Reading an antibody interface on Mini-ribonuclease 3

The binder covers a surface of Clostridial Mini-ribonuclease 3 made of short stretches of helix and their adjoining loops, rich in arginine and lysine. It is an antibody Fv with a heavy chain (HC) and a light chain (LC). All structures and binding effects here are computed predictions, not experimental findings.

Target sequence: MINVILENLGIDKLPPEQYSPLTLAYLGDCIYELYVRSYLVKDGNENVNKLHKSATTYVCCKGQAEFFRKVESLLSEKEMSVFKRGRNTKSHVPKNSEMSDYRVATGVEALFGFLYLSGEEERICELLKHIFD

Starting Fv: VH: QVQLVETGGGLVQPGGSLRLSCEASEILSDNYFLTWVRQAPGKGLEWVSLIDDFGDTELSDSLKGRFTVSRDNSKNTMNLEMNSLRAGDTAVYYCARALGGEYDGMDVWGQGTTVTVSS VL: AIQLTQSPSSLSASVGDRVTITCQATHDIGSYLNWYQQKPGKAPKLLIYDASNLHTGVPSRFSGSGFGTTFTFTISSLQPEDIATYFCHQPFIGPQIFGPGTKVEIK

In silico complex, binder last:
């Protein structure tokens, strides 16, 4: 699916690593959420308000920071570099979030934006399955 | 208002070593991205290194293996260890800070410390 | 690695003149470009960050624009205190790089 979107839109202007960390995080936010939402509906119908509340617990900054701690040792040197670029970008921290959780979440999202633009569908799933460990 | 003060400059012979320190006037917090920038006499600015608030470092390619940057948040300091010094390392060394992000501008600068490498 | 060039390398203008300096990057750096002013014997001072944002306390006669590979720095009405060297800076890709500088003088 990812490769079809990239080909259909003709996304090839920049190498993935040359996108800004915030642009990568912009894309990765959607990838992370898509996986979470897909998991929540895999067993059939559910009340949409309950789905939204459940999704929020995983996709919020704290949830993404918890995910990072599970996969940190699994990241390649390149993947870790992309994560750090996202973590180290300027952040406008939401009032109800810890600064470190917000920055780590931005790093996670940058990583998945990078993997998305790189067409790494199998790697995305390899990592994101750990959200639910 | 935060202030940065560099110390440790001086005259050193080629092949020698020197340690620079940068002291901050307030406690170094998570979001302090600390940078060394140098300027040879009559020349432009050259980025030397950065250390982020997690302790991860970046160095200019030409200085890898000779220079090391570290920080000690309990002492409000960043340090630059310089080894195998050459005449080309003669410069004023500035400490600078970017707040909130590594890729933003350096909004606070020290007044610099001079390193002279001469036989 | 990313390289930055600046043009002109130096210029001389009258008080009240509009001054324009260009910075070129060899690679697309988005908006990740900063501008600094340095007066002789002094540390650099941040003027513009993120290509176009004026740093706190910087006079409004200074402005910046650009995106990608070409960036422009403008002083709308040159003042005597603006005699300095101006540097562009990219912090974004690979080692951070400063441009070579543009020296601005008053005629």
């Amino acid at each position: 699916m990812i490769n079809v979107i990239l080909e259909n839109l003709g996304i090839d202007k920049l190498p993935p690593e040359q996108y800004s960390p915030l642009t990568l995080a912009y894309l990765g936010d959607c990838i992370y959420e898509l996986y979470v939402r897909s998991y929540l509906v895999k067993d059939g119908n559910e009340n949409v308000n309950k789905l939204h509340k459940s999704a929020t617990t995983y996709v919020c900054c704290k949830g993404q920071a918890e995910f990072f701690r599970k996969v940190e040792s699994l990241l390649s040197e390149k993947e870790m570099s992309v994560f750090k670029r996202g973590r180290n970008t300027k952040s406008h921290v939401p009032k109800n979030s810890e600064m470190s959780d917000y920055r780590v979440a931005t790093g996670v999202e940058a990583l998945f934006g990078f993997l998305y633009l790189s067409g790494e569908e199998e790697r995305i799933c390899e990592l994101l399955k750990h959200i639910f460990d | 208002q935060v202030q940065l003060v560099e110390t440790g400059g001086g005259l050193v012979q080629p092949g020698g070593s020197l340690r620079l320190s940068c002291e901050a006037s307030e406690i170094l917090s998570d979001n302090y991205f600390l940078t060394w920038v140098r300027q040879a006499p009559g020349k432009g600015l050259e980025w030397v290194s950065l250390i982020d608030d997690f302790g991860d470092t970046e160095l200019s390619d030409s200085l890898k293996g000779r220079f090391t940057v570290s920080r000690d948040n309990s002492k409000n300091t960043m340090n630059l260890e310089m080894n195998s010094l050459r005449a080309g390392d003669t410069a004023v060394y500035y400490c600078a800070r970017a707040l909130g992000g590594e890729y933003d501008g350096m909004d606070v600068w020290g007044q610099g410390t001079t390193v002279t490498v001469s036989s | 690695a990313i390289q930055l060039t600046q043009s002109p390398s130096s210029l001389s203008a009258s008080v009240g003149d509009r001054v324009t300096i260009t910075c070129q990057a060899t690679h697309d750096i988005g908006s990740y470009l900063n501008w600094y002013q340095q007066k002789p014997g002094k540390a650099p001072k941040l003027l513009i960050y993120d290509a176009s944002n004026l740093h706190t306390g910087v006079p409004s006669r200074f402005s910046g624009s650009g995106f990608g590979t070409t960036f422009t720095f403008t002083i709308s009405s040159l003042q005597p205190e603006d005699i300095a060297t101006y540097f562009c800076h990219q912090p974004f890709i690979g080692p951070q790089i400063f441009g070579p500088g543009t020296k601005v003088e008053i005629k």

Numbering runs sequentially along each chain. Binder residues carry HC or LC, and unprefixed residues belong to the target. Each variant is made from, and compared with, the template, meaning the best design so far.

1. Problem: Is it true that HC p.Phe54Tyr would leave binding unaffected? Solution: No, predicted binding rises, and this variant becomes the template. In CDR-H2, the old and new rings both lie against Arg87 and Arg103, while HC Gly100 loses a backbone hydrogen bond with Ser91. Tyrosine's more polar ring may suit these arginines, but no new contact explains the gain.

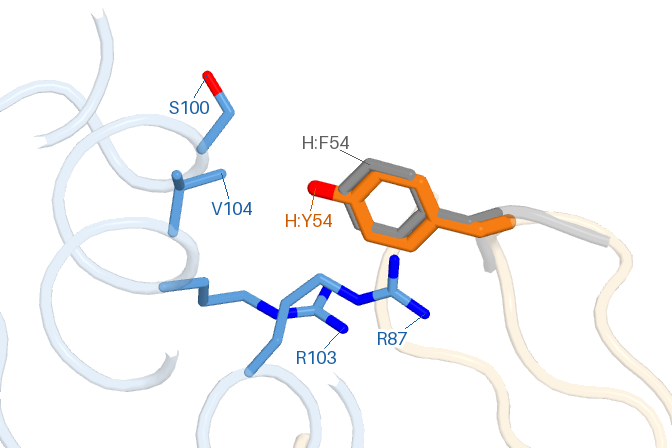
HC p.Phe54Tyr beside Arg87 and Arg103, with the old side chain gray, the new one orange and target residues blue. Only one of the repeated predictions is pictured each time, with dashes for its possible hydrogen bonds; the text counts only contacts that most of the models share.

2. Problem: Is the HC p.Ala98Asn + LC p.Gly94Ser variant expected to keep, gain or lose binding? Solution: It is expected to gain, and both replacements join the template. Neither position, in CDR-H3 and CDR-L3 respectively, holds a lasting target contact before or after. Elsewhere, HC Tyr103 leaves Arg85, HC Asp104 leaves Lys90 and LC Phe92 leaves Pro21. These contacts do not explain the improvement. Loop shape might, but neither replacement can be credited alone.

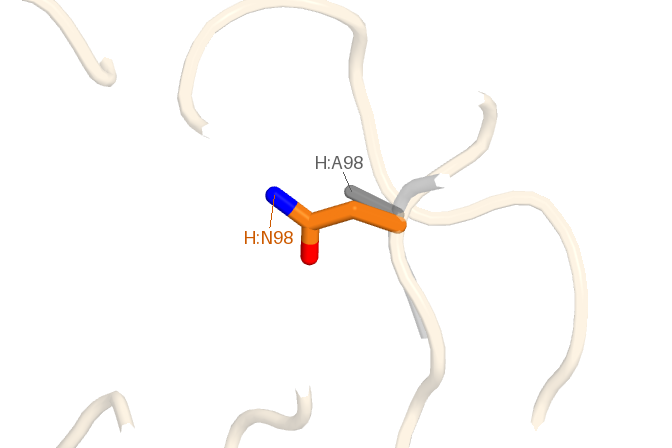
HC p.Ala98Asn, with no target residue near enough to draw.

3. Problem: A colleague thinks HC p.Phe33Tyr binds more poorly than the template. Do the predictions agree? Solution: Yes, predicted binding is weaker, so the template stays. HC Phe33 in CDR-H1 rests against Asn88 and Ser91. Tyrosine keeps Asn88 and hydrogen-bonds to Arg103 but gives up Ser91, while HC Tyr103 trades Pro21 for contact with Arg85. The hydroxyl may unsettle a snug fit by more than its hydrogen bond repays.

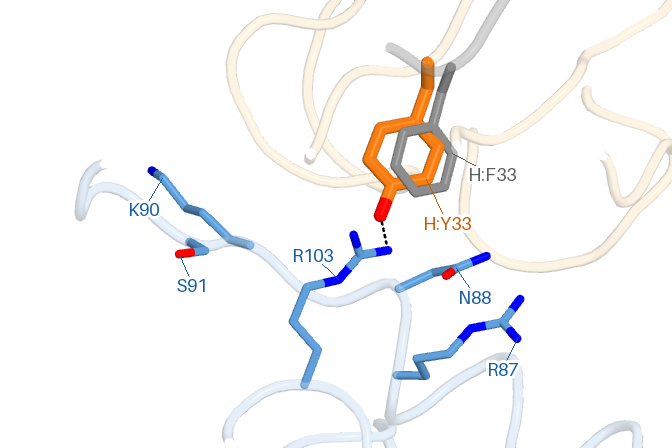
HC p.Phe33Tyr with Asn88, Ser91 and Arg103.

4. Problem: Describe the change in predicted affinity resulting from HC p.Asp56Leu + LC p.Ile93Ser. Solution: Predicted affinity falls sharply, and the pair is dropped. In the template, HC Asp56 in CDR-H2 forms salt bridges with Lys84 and Arg87, and LC Ile93 in CDR-L3 touches Gln18. The variant cannot be placed reliably on the target. Leucine cannot pair with positive charges, a plausible cause, but the smaller serine may share the blame.

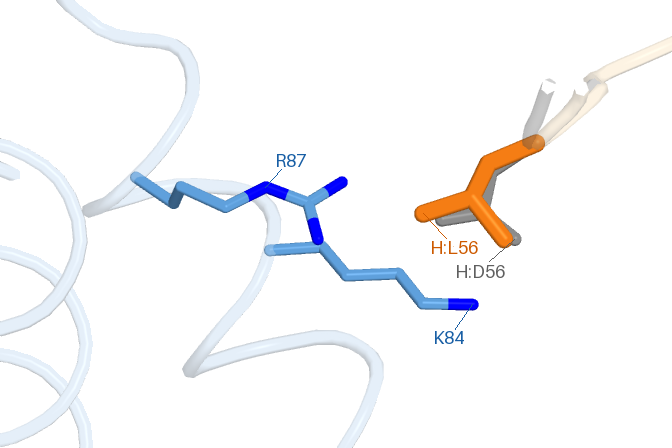
HC p.Asp56Leu, laid onto the template's pose, with Lys84 and Arg87.

5. Problem: Pick the right word for the binding of HC p.Gly101Asp: stronger or weaker? Solution: Neither; it is predicted to be about equal, and the template stays. The CDR-H3 glycine only grazes the stretch from Asn88 to Ser91. Aspartate lies against Thr89 and Lys90, hydrogen-bonding to Thr89 and the Lys90 backbone. HC Asn31 and HC Phe33 also reach Lys90. The cost of stripping water from a carboxylate may cancel these gains.

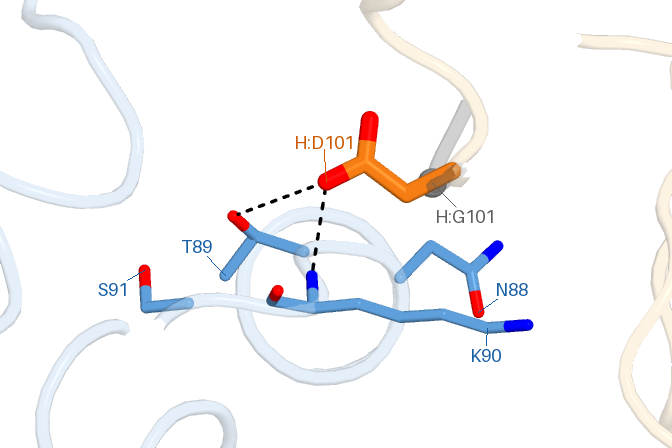
HC p.Gly101Asp with Asn88, Thr89, Lys90 and Ser91.

6. Problem: HC p.Asp52Gln: keep or toss, binding-wise? Solution: Toss; predicted binding worsens greatly. HC Asp52 in CDR-H2 makes a salt bridge with Arg87 and a hydrogen bond to Asn88. With glutamine, no dependable binding arrangement emerges. The amide is both neutral and longer, so charge, fit or both could be responsible.

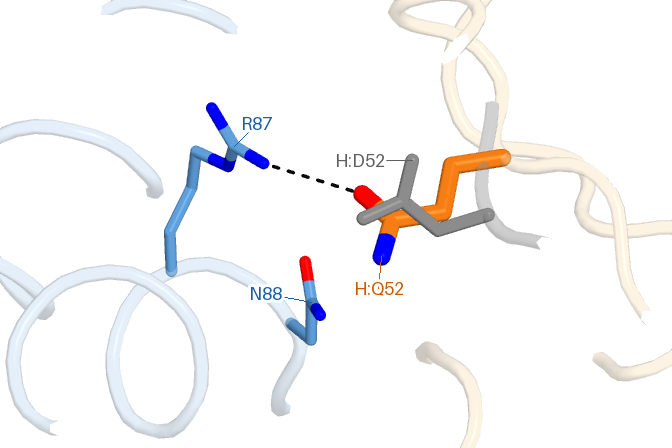
HC p.Asp52Gln with Arg87 and Asn88.

7. Problem: Is it true that HC p.Asn31Arg + LC p.Phe92Tyr would leave binding unaffected? Solution: No, predicted binding drops, and neither replacement is kept. HC position 31 in CDR-H1 touches His92 with either side chain. In CDR-L3, tyrosine preserves the contacts of LC Phe92 with Gln18, Tyr19, Ser20 and Arg85, and adds hydrogen bonds to the backbone from Gln18 to Ser20. The contacts do not account for the loss. Arginine may be unwelcome near a basic surface, but its effect is not isolated.

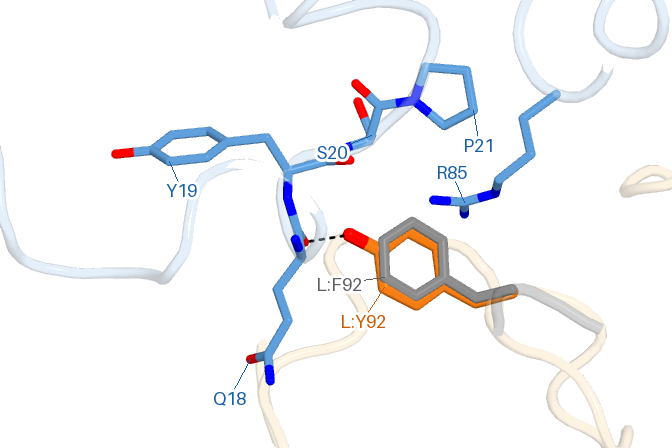
LC p.Phe92Tyr with Gln18, Tyr19, Ser20 and Arg85.

8. Problem: Is the HC p.Asp53Glu variant expected to keep, gain or lose binding? Solution: It is expected to lose binding, so aspartate stays. Both acids at this CDR-H2 position form a salt bridge with Arg103. HC Phe33 gains contact with Arg103, while LC Phe92 loses Tyr19. Since the charge pair survives, the longer, more flexible glutamate may simply hold it less comfortably.

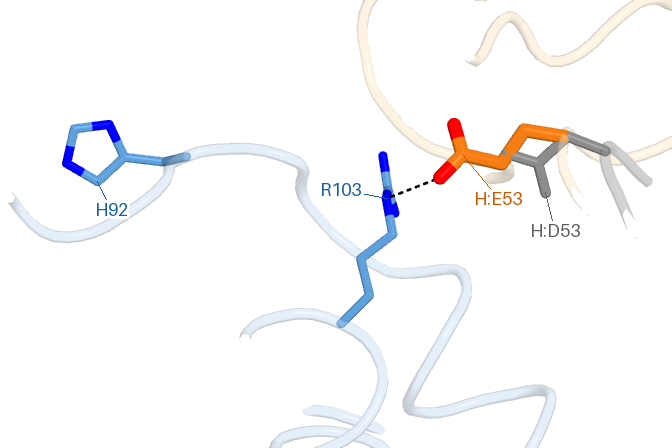
HC p.Asp53Glu with His92 and Arg103.

9. Problem: A colleague suspects that HC p.Tyr103Arg binds more poorly than the template. Is that so? Solution: Yes, by prediction, and the variant is set aside. HC Tyr103 in CDR-H3 nestles against Pro21, Asn88 and Thr89 and hydrogen-bonds to the Arg85 backbone. Arginine forfeits these contacts and brings its positive charge close to Arg85. Lost packing and repulsion probably both contribute.

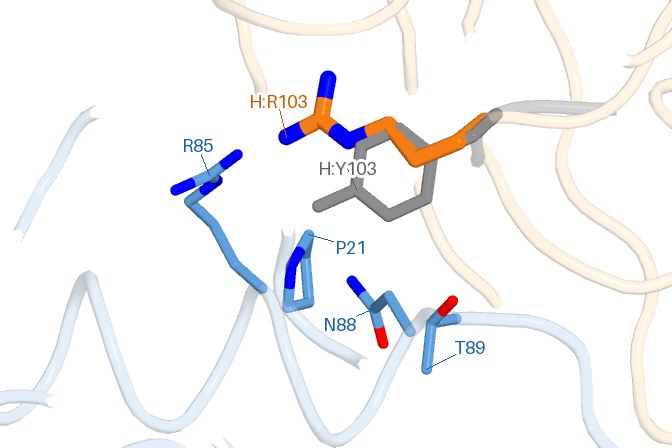
HC p.Tyr103Arg with Pro21, Arg85, Asn88 and Thr89.

10. Problem: Describe the change in predicted affinity resulting from HC p.Asp30Ser. Solution: Predicted affinity holds steady, and the template is unchanged. This CDR-H1 aspartate has no persistent target partner, and serine merely brushes His92. HC Asp52 also settles against Asn88. An acid without a partner appears dispensable, even beside a basic surface.

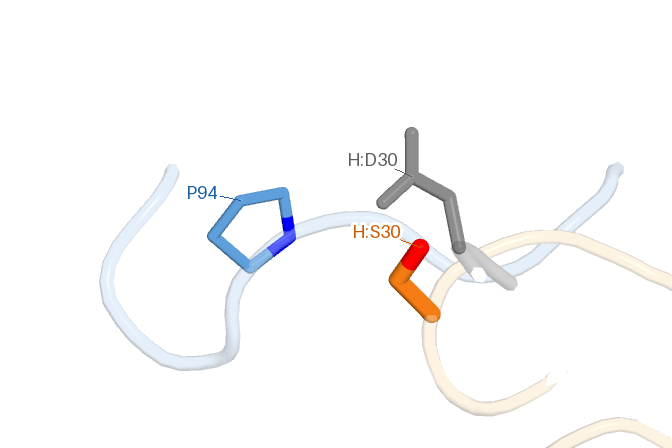
HC p.Asp30Ser near Pro94.

11. Problem: Pick the right word for the binding of HC p.Phe33Asn: stronger or weaker? Solution: Much weaker, as modelled, so phenylalanine remains. The ring that meets Asn88 and Ser91 gives way to a small amide, and the complex no longer has a trustworthy pose. Together with the tyrosine result, this suggests that the site prefers a nonpolar ring of phenylalanine's size.

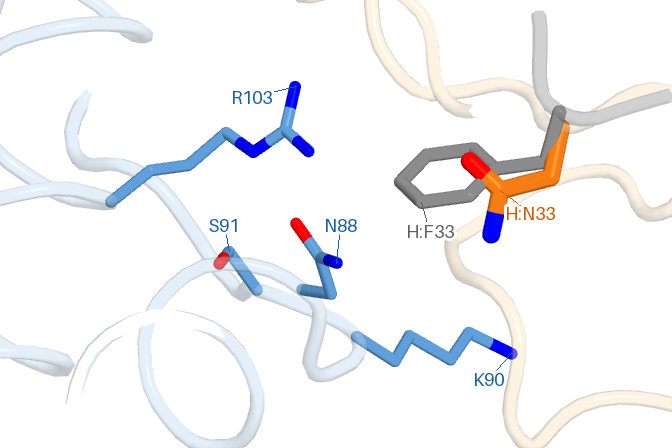
HC p.Phe33Asn with Asn88, Ser91 and Arg103.

12. Problem: HC p.Asp52Glu: keep or toss, binding-wise? Solution: Toss; predicted binding is far worse. Glutamate retains the Arg87 salt bridge and the Asn88 hydrogen bond. HC Asp56 no longer rests against Lys84, while HC Tyr54 reaches Arg103, and HC Gly100 and HC Asp104 reach Lys90. These shifts hardly explain so large a loss. Charge alone seems insufficient, and the extra methylene may strain the fit.

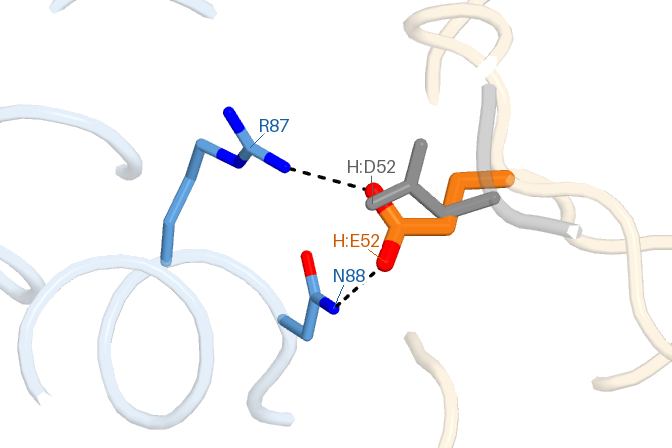
HC p.Asp52Glu with Arg87 and Asn88.

13. Problem: Is it true that HC p.Asp52Lys would leave binding unaffected? Solution: No, predicted binding drops steeply, and the variant is discarded. Lysine puts a long, positive side chain where aspartate pairs with Arg87 and Asn88, and the binder's placement becomes uncertain. Repulsion is likely, on top of the excess length shared with glutamine and glutamate.

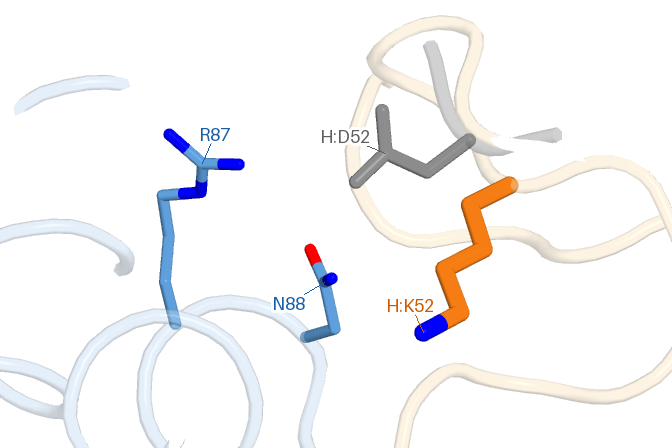
HC p.Asp52Lys with Arg87 and Asn88.

14. Problem: Is the HC p.Asp52Pro + HC p.Gly101Lys variant expected to keep, gain or lose binding? Solution: It is expected to lose heavily and is not carried forward. No reliable pose is found. Proline cannot reproduce aspartate's bonds to Arg87 and Asn88, while lysine adds bulk and positive charge where glycine skims the loop around Lys90. The other HC Asp52 variants suggest that proline could suffice to cause the loss, leaving lysine's own effect unknown.

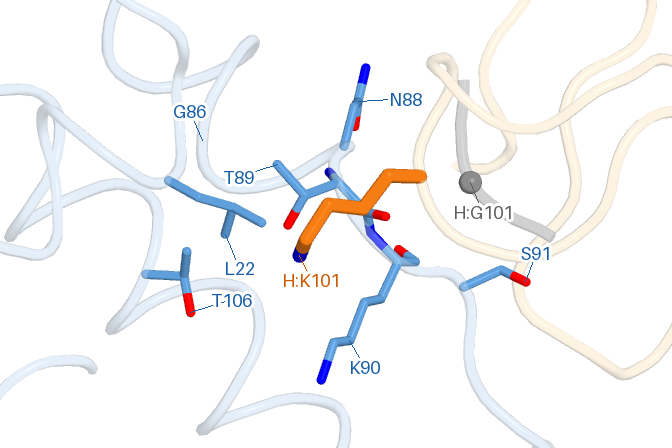
HC p.Gly101Lys, laid onto the template's pose, with Asn88, Thr89, Lys90 and Ser91.

15. Problem: A colleague thinks LC p.Gly30Ser binds more poorly than the template. Do the predictions agree? Solution: No, it is predicted to bind more strongly and becomes the template. The CDR-L1 glycine has no regular target contact, whereas serine lightly touches Ser20. Elsewhere, HC Asn31 gains a hydrogen bond to the Val93 backbone. So faint a local contact suggests a partly indirect benefit, perhaps a steadier loop.

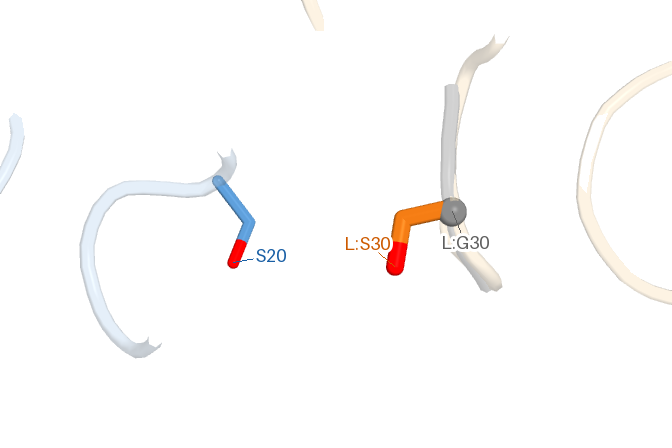
LC p.Gly30Ser beside Ser20.

16. Problem: Describe the change in predicted affinity resulting from HC p.Tyr54Met + LC p.Asp28Tyr. Solution: Predicted affinity falls a long way, and the template stands. Methionine still lies against Arg87, and the new CDR-L1 tyrosine presses on Leu14, which aspartate scarcely reaches. These contacts leave the decline unexplained. Losing a flat ring beside arginine, or an acid near this basic target, could matter, but the replacements cannot be separated.

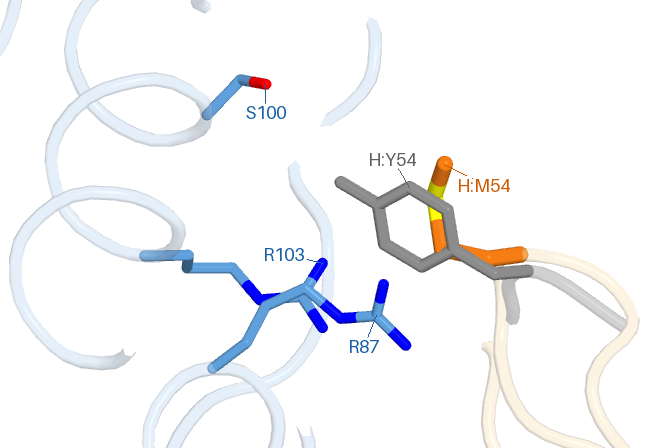
HC p.Tyr54Met with Arg87, Ser100 and Arg103.

The best design overall is variant 15, carrying HC p.Phe54Tyr + HC p.Ala98Asn + LC p.Gly30Ser + LC p.Gly94Ser. It is predicted to bind far better than the starting Fv, with a confidently modelled interface.

Final Fv: VH: QVQLVETGGGLVQPGGSLRLSCEASEILSDNYFLTWVRQAPGKGLEWVSLIDDYGDTELSDSLKGRFTVSRDNSKNTMNLEMNSLRAGDTAVYYCARNLGGEYDGMDVWGQGTTVTVSS VL: AIQLTQSPSSLSASVGDRVTITCQATHDISSYLNWYQQKPGKAPKLLIYDASNLHTGVPSRFSGSGFGTTFTFTISSLQPEDIATYFCHQPFISPQIFGPGTKVEIK

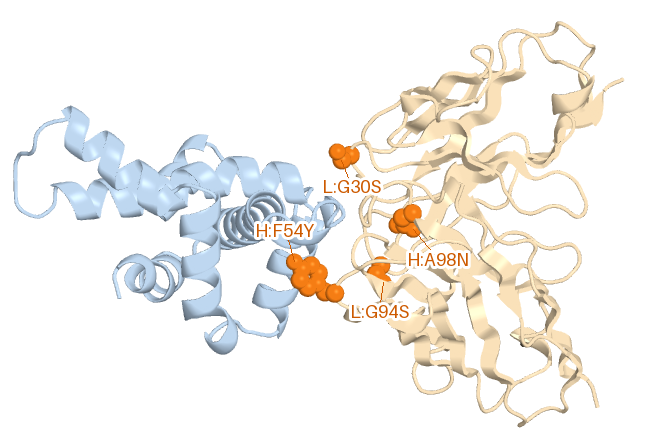
The whole final complex, with the target pale blue, the binder pale orange and side chains that differ from the start as orange spheres.

For this target, the predictions favor short acids in CDR-H2 facing the basic side chains: HC Asp52 for Arg87 and Asn88, HC Asp53 for Arg103 and, on less direct evidence, HC Asp56 for Lys84 and Arg87. They also favor aromatic rings: HC Phe33 against Asn88 and Ser91, HC Tyr54 against Arg87, and HC Tyr103 against Pro21 and Thr89. HC Glu102 bonding to Asn88, HC Asn31 along Ser91 to Val93, and LC Tyr32, LC Phe92 and LC Ile93 over Gln18 to Pro21 complete the modelled interface, though none is tested alone. At the margins, the predictions favor small polar residues: LC Ser30, and HC Asn98 together with LC Ser94.

They argue against replacing HC Asp52, lengthening HC Asp53, making HC Phe33 more polar, or placing positive charge beside Arg85 or Arg87. Extra hydrogen bonds alone do not ensure better predicted binding.